The target is a D-alanyl-D-alanine dipeptidase from Alteromonadales.

Target sequence: MKNCINIAFVLSFTMSFYCDANQSIPNDFVTINTFIPEALFDIKYHSKDNFVGEVIDGYNADKCILHKAAANALMSAYRQARDAKLNLKIFDCYRPQRAVNHFIRWVNDLNNTATKHNYYPNLAKNSLLGPYIAAKSGHSRGSTLDLTLVKKVNGQWQELDMGSAFDLFDPLSNTENSNISELQRKNRLLLKKIMIEAGFLDYDMEWWHFTLKNQAYPNHYFDFEVL

Starting minibinder: MTAQEIMEEFLERIAEASSPEEADRLLEEAGERLSRSDLMYLMFRVAAEIAERSGSPEVRAKQARFVEEMRRRSPKEDIGSLRELFLRFLASL

Modelled complex:
Amino acid sequence: MKNCINIAFVLSFTMSFYCDANQSIPNDFVTINTFIPEALFDIKYHSKDNFVGEVIDGYNADKCILHKAAANALMSAYRQARDAKLNLKIFDCYRPQRAVNHFIRWVNDLNNTATKHNYYPNLAKNSLLGPYIAAKSGHSRGSTLDLTLVKKVNGQWQELDMGSAFDLFDPLSNTENSNISELQRKNRLLLKKIMIEAGFLDYDMEWWHFTLKNQAYPNHYFDFEVL
Amino acid sequence: MTAQEIMEEFLERIAEASSPEEADRLLEEAGERLSRSDLMYLMFRVAAEIAERSGSPEVRAKQARFVEEMRRRSPKEDIGSLRELFLRFLASL
């Protein structure tokens, strides 16, 4: 439902309506922070700790939002992780189209290489278009998330060693990369196993990225804000 | 040769291929030496290189649609299907 503000001018024979196309969260979407409150959330795009180096357009809260079918599947993955004495740490979920547009503006700003050493040390910035950055993102359809596994060490949750950090744009982040250690491979495959058994599909290029197999909105890219 | 060195060699050869048929033969040759994920990465890189060299907003738009379809289809489809998608992108140029 669009929010409309009626603006009436008594100057001629016209009445103008101003509609705020900024949609509220659809009723069939779930805020995972309240649905799985014991999971960990480090929503990178609501912080400066990301490949752009600033808070990304459309991220106004440190929240994971997913369509309810993906939320229910994620609960199954969460329970499997907890049965193995692990937990989930979530980096991103639904991503507004305006956020994706922010990534596109960033990737086209070739002079801004401040984050190269941490996020794309081996690639020219324009080569990120395709495998890592695209004008339309599956995250904007509401059934995709980025996550890792954590284990408790000395009372603190610690990320499993996956061989590369979230958003390292490099073939090293390919799930089955041949240059990672046996432990790192085991950890990546453990995450994959948990998520696949919960009904998600992986993405070869990004060990952290999973999409619900049966998406509710396979062809719609949302642009409501993360609030 | 490392996978990275193989990919860089094929990147140049495929980006300069004279026809989609030559590109397909090169992709098949690369696929005999590269994993699925490395071959996917190569296809992404070649499409980006072609778009960059063209300087054409139309070619960039076609490359963007190719990228979207690759990312959407790859979780469900085999590498042969993804190669066909890439070849259709090339043929559209």
């Amino acid at each position: 439902m669009k929010n409309c503000i009626n603006i009436a001018f008594v100057l001629s024979f016209t009445m103008s309506f101003y509609c705020d196309a900024n949609q509220s969260i659809p009723n069939d979407f779930v805020t995972i922070n309240t649905f799985i409150p014991e999971a960990l959330f480090d929503i990178k795009y609501h912080s400066k700790d990301n490949f752009v180096g600033e808070v990304i357009d459309g991220y106004n809260a440190d929240k994971c939002i997913l369509h309810k079918a993906a939320a229910n599947a994620l609960m199954s993955a969460y329970r499997q992780a907890r049965d193995a004495k692990l937990n989930l740490k979530i980096f991103d979920c639904y991503r507004p189209q305006r956020a994706v547009n922010h990534f596109i503006r960033w990737v086209n700003d070739l002079n801004n290489t401040a984050t190269k050493h941490n996020y794309y040390p081996n690639l020219a910035k324009n080569s990120l278009l395709g495998p890592y950055i695209a004008a339309k993102s599956g995250h904007s359809r509401g059934s995709t998330l980025d996550l890792t596994l954590v284990k408790k060490v000395n009372g603190q949750w610690q990320e499993l060693d996956m061989g590369s950090a979230f958003d390292l744009f490099d073939p090293l982040s390919n799930t089955e990369n041949s240059n990672i250690s046996e432990l790192q491979r085991k950890n990546r495959l453990l995450l994959k196993k948990i998520m696949i058994e919960a009904g998600f599909l992986d993405y070869d290029m990004e060990w952290w990225h999973f999409t619900l197999k049966n998406q509710a909105y396979p062809n719609h890219y949302f642009d409501f804000e993360v609030l | 040769m490392t996978a990275q060195e193989i990919m860089e060699e094929f990147l140049e050869r495929i980006a300069e291929a004279s026809s989609p048929e030559e590109a397909d033969r090169l992709l098949e040759e690369a696929g005999e030496r590269l994993s699925r994920s490395d071959l996917m990465y190569l296809m992404f890189r070649v499409a980006a290189e072609i778009a960059e060299r063209s300087g054409s907003p139309e070619v960039r738009a076609k490359q963007a649609r190719f990228v979207e379809e690759m990312r959407r289809r790859s979780p469900k489809e085999d590498i042969g299907s993804l190669r066909e998608l890439f070849l259709r992108f090339l043929a559209s140029l």

Every structure and binding outcome here comes from a computer prediction, not a measurement.

Our first mutant changes the binder's Arg36 to Lys and Arg45 to Gln, and is predicted to bind more loosely than the starting design, our baseline. Both positions are on helix 3. Lysine keeps arginine's salt bridge to target Asp204, while Gln45 settles against target Ser127, which Arg45 only grazed. These contacts don't explain the loss, and we keep the baseline.

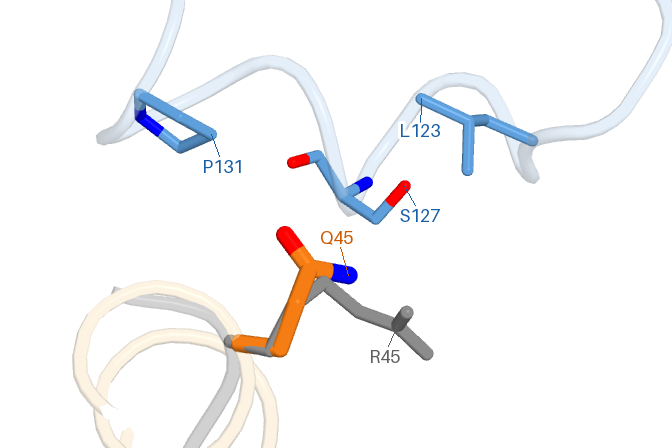
Arg45 to Gln near target Leu123, Ser127 and Pro131, with the old side chain gray, the new one orange and target residues blue. Only one of the repeated predictions is pictured each time, with dashes for its possible hydrogen bonds; the discussion ignores those that don't recur across predictions.

With Ser37 to Tyr and Phe44 to Met, the model gives weaker binding than the baseline. The tyrosine adds target Asp204 to serine's contact with Asn174. The methionine touches target Pro131 and Met205 but gives up Gly130, whose backbone also loses a hydrogen bond from binder Arg71. A looser hold on that loop may matter, though either change could be responsible.

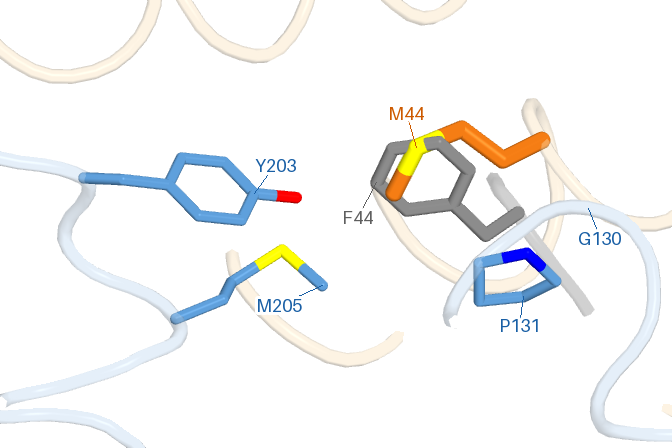
Phe44 to Met, with target Gly130, Pro131, Tyr203 and Met205.

The mutant with Phe44 to His and Glu52 to Asp is expected to bind about as well as the baseline. Histidine lies against target Gly130 and Pro131 as phenylalanine did, so another flat ring seems acceptable here. Either acid at 52 only brushes target Asn126. The baseline stays.

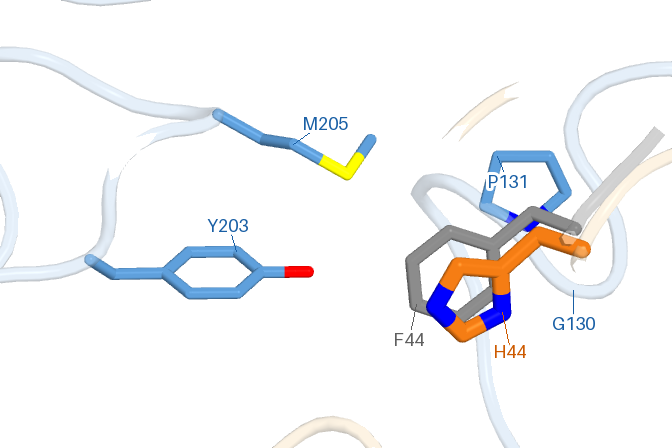
Phe44 to His, with target Gly130, Pro131, Tyr203 and Met205.

Arg36 to Phe is one to drop, with far worse predicted binding. The ring still touches target Asp204, but it has no charge to make a salt bridge, and binder Met40 loses contact with that aspartate too. This single change suggests that the charge pair matters.

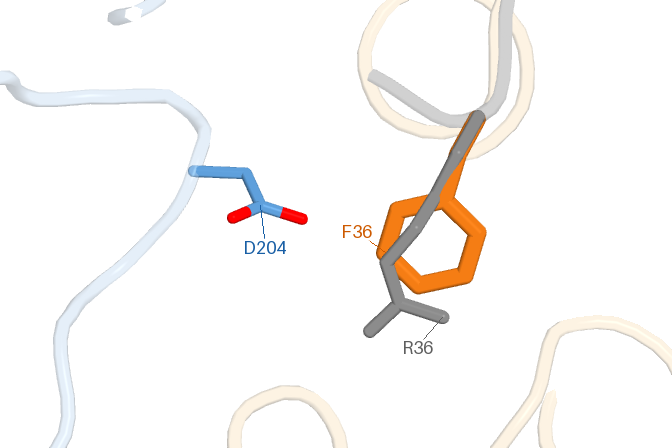
Arg36 to Phe beside target Asp204.

And Arg36 to Tyr? It is also expected to bind far worse. Again the salt bridge to target Asp204 becomes a simple contact, and binder Met40 loses touch with it. Apparently a hydroxyl is no substitute for a positive charge.

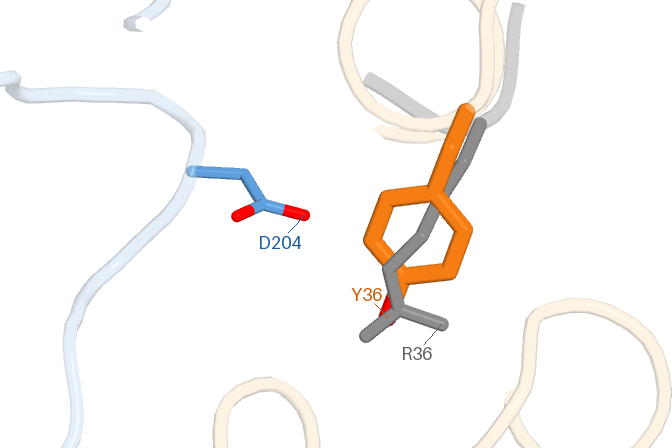
Arg36 to Tyr beside target Asp204.

On helix 4, modelling Arg72 to Gln with Pro75 to Ser suggests poorer binding. Glutamine removes a positive charge from beside target Arg141, but forfeits hydrogen bonds to Asn219, Tyr221 and the Pro218 backbone. Ser75 trades contact with target Leu201 for a hydrogen bond to the Asp202 backbone. The losses may outweigh any relief from repulsion.

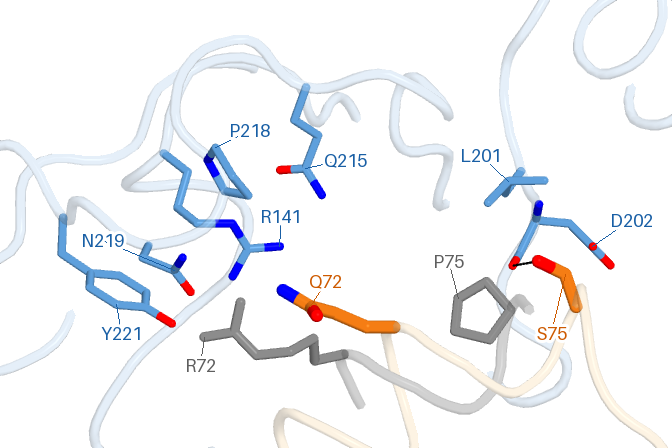
Arg72 to Gln and Pro75 to Ser, with target Arg141, Leu201, Asp202, Pro218, Asn219 and Tyr221.

For Asp38 to Glu with Phe44 to Tyr, the prediction is looser binding. The acid at 38 merely shifts from skimming target Asn174 to skimming Ser178. Tyr44 keeps target Gly130 and Pro131, adds Met205 and hydrogen-bonds to Tyr203. That looks like a richer interface, so the contacts don't account for the result.

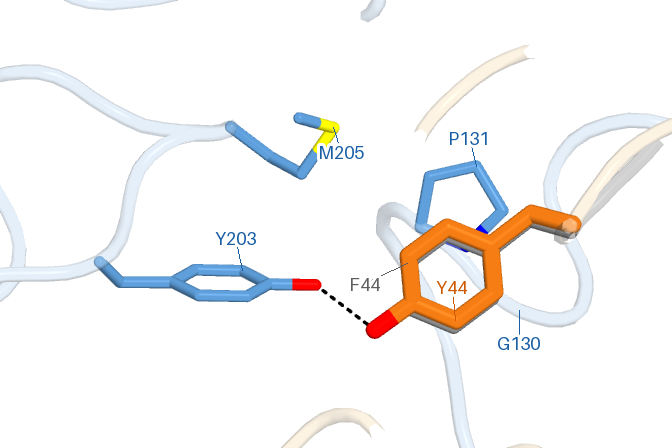
Phe44 to Tyr, with target Gly130, Pro131, Tyr203 and Met205.

When we assess Ser74 to Asp, computed binding is far weaker than the baseline's. The serine sits at the edge of target Tyr203 and Asp204. The aspartate ends up just grazing Leu201, and binder Lys76 loses its contact with that leucine. Plausibly, a negative charge near target Asp204 pushes this end of helix 4 out of place.

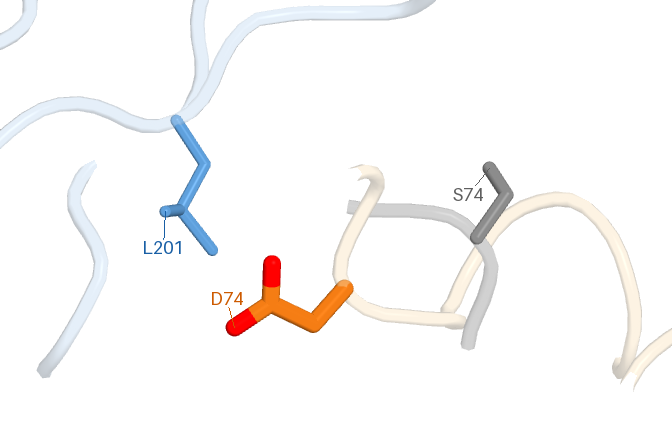
Ser74 to Asp near target Leu201, with the old binder laid onto the new pose.

The mutant with Tyr41 to Asn and Arg71 to Met is predicted to bind far less well, and the model cannot place it reliably. In the baseline, Tyr41 covers target Pro131, Tyr132, Pro171 and Met205, while Arg71 hydrogen-bonds to Tyr203 and the backbone of Gly130 and Pro131. Asparagine lacks the broad ring and methionine the hydrogen-bond donors, so either loss could be costly.

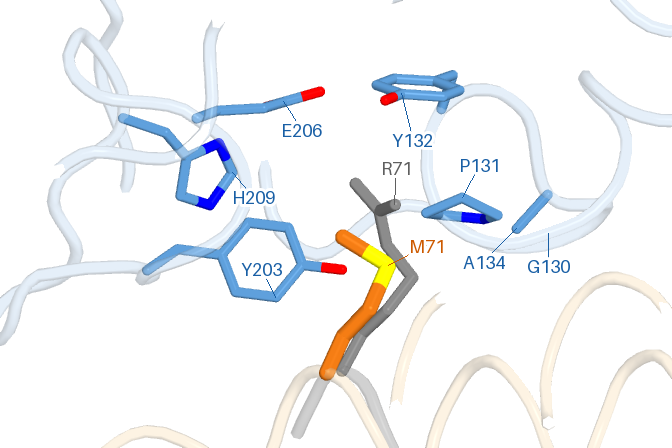
Arg71 to Met, with target Gly130, Pro131, Tyr132, Ala134 and Tyr203.

Ala48 to Gly is a keeper, with better predicted binding. The alanine only brushes target Leu129, and glycine makes no lasting contact, while binder Ser37 gains a hydrogen bond to target Asn174. Removing the methyl may let helix 3 seat better, though the contacts offer little explanation. This mutant becomes our baseline.

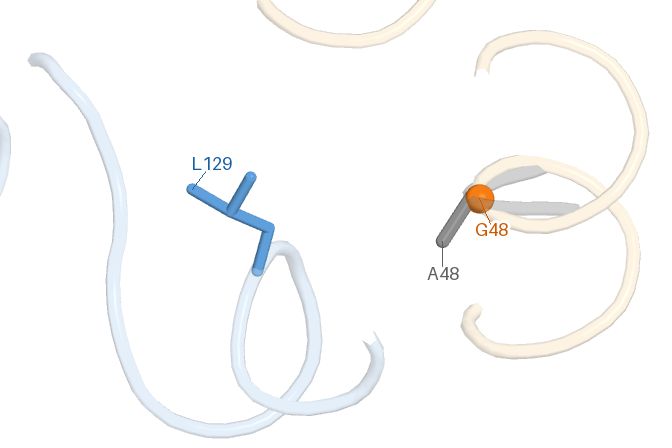
Ala48 to Gly near target Leu129.

Now Phe44 to Asp with Pro75 to Ala: we expect far worse binding, and get no trustworthy pose. Phe44 rested on target Gly130 and Pro131, and Pro75 on Leu201. A small charged group is presumably a poor replacement for a ring on that nonpolar patch, but the alanine may contribute.

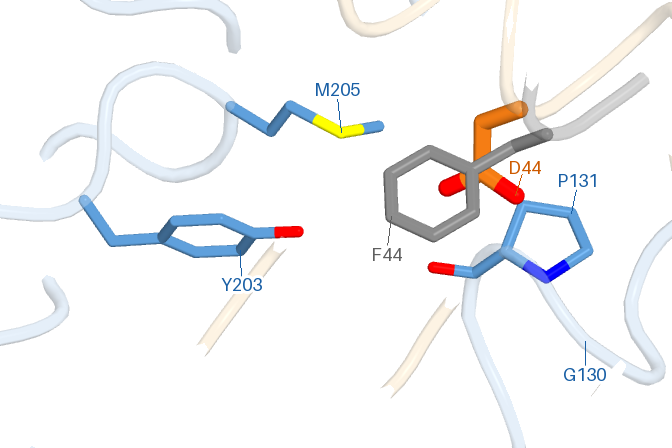
Phe44 to Asp, with target Gly130, Pro131, Tyr203 and Met205.

Modelling Ser37 to Asn with Arg71 to Tyr points to much poorer binding, again without a dependable pose. Ser37 hydrogen-bonded to target Asn174, and Arg71 to Tyr203 and the backbone of Gly130 and Pro131. A rigid tyrosine probably cannot reach that backbone as a long, flexible donor can, although we can't separate the changes.

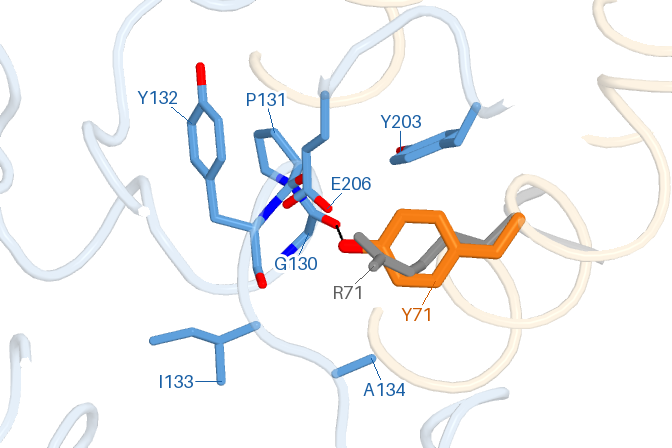
Arg71 to Tyr, with target Gly130, Pro131, Tyr132, Ile133, Ala134 and Tyr203.

With Phe44 to Gln and Lys76 to Glu, the binder is predicted to hold far more loosely, and its placement is uncertain. We remove the ring from target Gly130 and Pro131, and reverse the charge of a residue that lay against Leu201. Either could hurt.

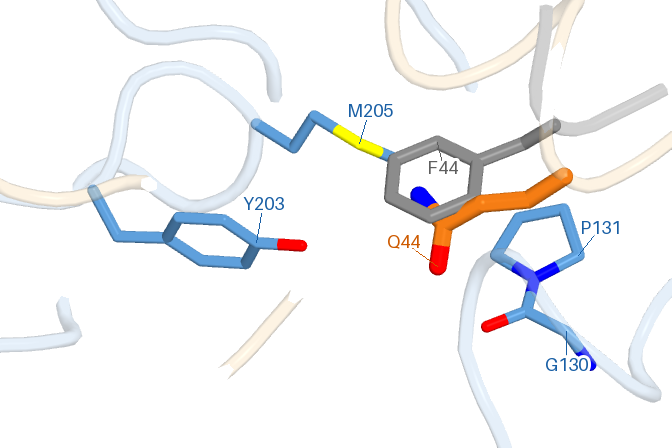
Phe44 to Gln, with target Gly130, Pro131, Tyr203 and Met205.

For Glu52 to Asp with Pro75 to Ser, computed binding is weaker than the baseline's. Asp52 turns a glancing contact with target Asn126 into a hydrogen bond, and Ser75 still touches Leu201. Proline's nonpolar ring may suit the leucine better, which would fit the other mutants at 75, but none changes it alone.

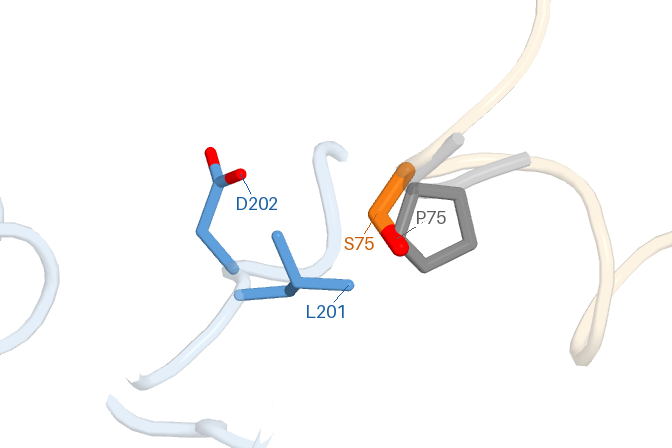
Pro75 to Ser, with target Leu201 and Asp202.

Phe44 to Tyr on its own is predicted to bind less well than the baseline. The ring keeps target Gly130 and Pro131, and again adds Met205 and a hydrogen bond to Tyr203. This time the loss belongs to the tyrosine. Perhaps its hydroxyl costs more to bury than that bond repays.

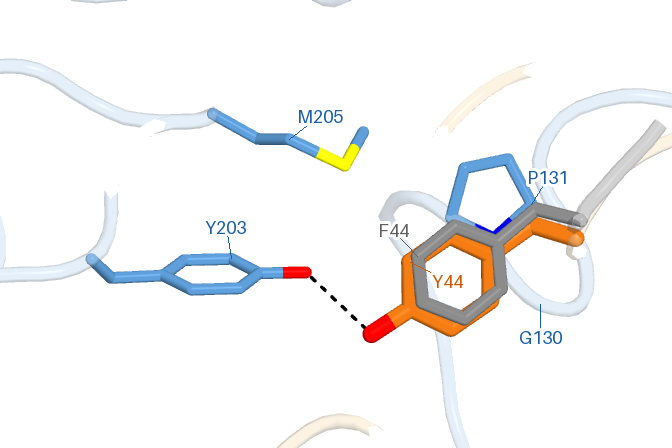
Phe44 to Tyr, with target Gly130, Pro131, Tyr203 and Met205.

Phe44 to Tyr with Glu68 to Leu is one to set aside, as predicted binding is worse. Tyr44 makes the same contacts as before. Leu68 still touches target Lys136 but cannot make glutamate's hydrogen bond to Tyr221. Since the tyrosine alone is unfavorable, we can't tell what the leucine contributes.

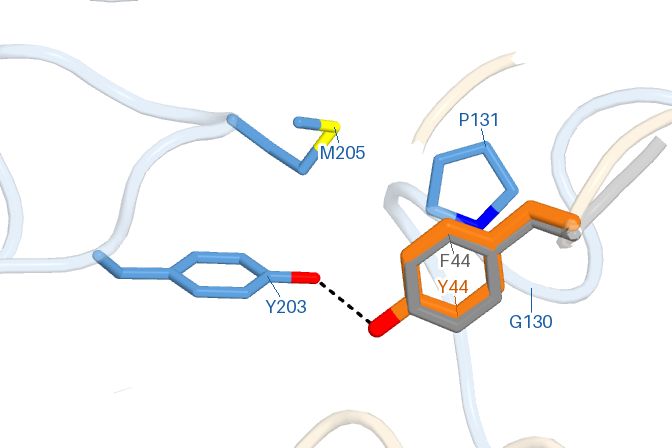
Phe44 to Tyr, with target Gly130, Pro131, Tyr203 and Met205.

What about Ser37 to Pro with Arg71 to Lys? This mutant is expected to bind better. Proline gives up serine's hydrogen bond but nestles against target Asn174, Asp204 and Met205. Lysine keeps the hydrogen bonds to the backbone of target Gly130 and Pro131 while releasing Tyr203, which binder Met40 now touches. A snugger fit may explain the gain, though neither change can claim it alone. Both go into the baseline.

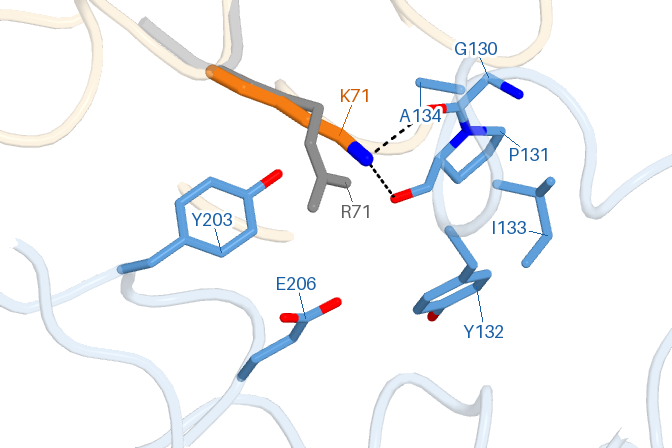
Arg71 to Lys, with target Gly130, Pro131, Tyr132, Ile133, Ala134 and Tyr203.

Modelling Asp38 to Ser with Glu68 to Gln suggests much poorer binding. In this baseline Asp38 hydrogen-bonds to target Asn174, which serine hardly reaches. Gln68 keeps glutamate's contacts with target Lys136 and Tyr221, but binder Arg72 loses its hydrogen bonds to Tyr221 and the Pro218 backbone. The negative charge at 68 may help hold Arg72 in place, though the loss at 38 could matter too.

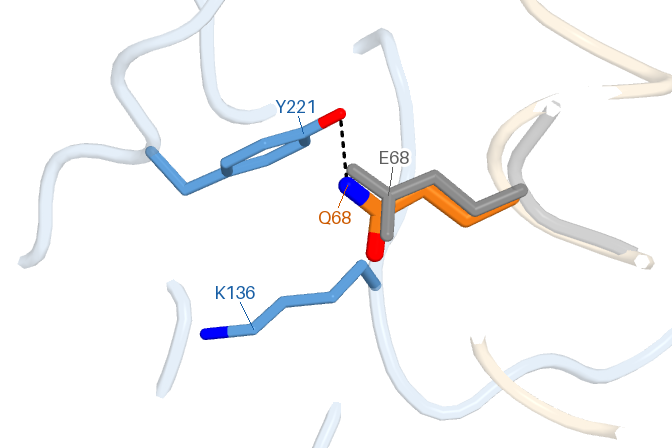
Glu68 to Gln, with target Lys136 and Tyr221.

So our best design carries Ser37 to Pro, Ala48 to Gly and Arg71 to Lys. It is predicted to bind far better than the start, with a confidently modelled interface.

Final design: MTAQEIMEEFLERIAEASSPEEADRLLEEAGERLSRPDLMYLMFRVAGEIAERSGSPEVRAKQARFVEEMKRRSPKEDIGSLRELFLRFLASL

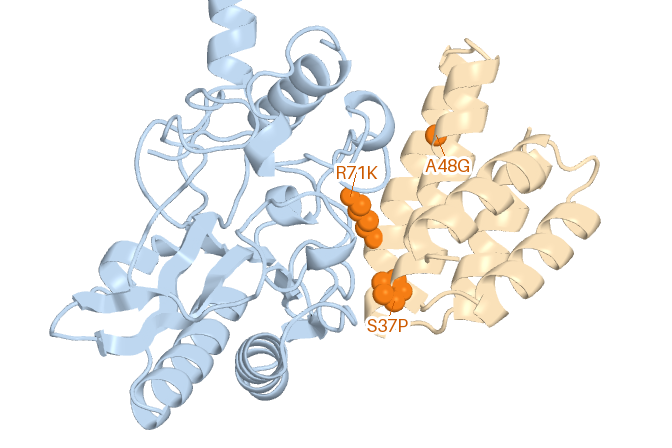
The final complex, with the target pale blue, the binder pale orange and side chains that differ from the start as orange spheres.

What does this target want? On binder helix 3, the predictions favor a positive charge at 36 for target Asp204, a compact proline at 37, and an aspartate at 38 for target Asn174. Binder Met40, Tyr41 and Phe44 supply broad, largely nonpolar surfaces for the patch around target Pro131 and Met205, with histidine apparently tolerated at 44. At 48, glycine is preferred to alanine.

On helix 4, they favor a long, positively charged donor at 71 for the backbone of target Gly130 and Pro131, with lysine doing best in the company of Pro37. They also favor keeping binder Glu68 and Arg72 by target Tyr221, and binder Pro75 and Lys76 against target Leu201, although that evidence comes from paired changes.

The clearest things to avoid in the binder are an aromatic ring at 36, aspartate at 74 and tyrosine at 44. Mutants lacking a ring at 44 also fare poorly, and an extra hydrogen bond is no guarantee of better predicted binding.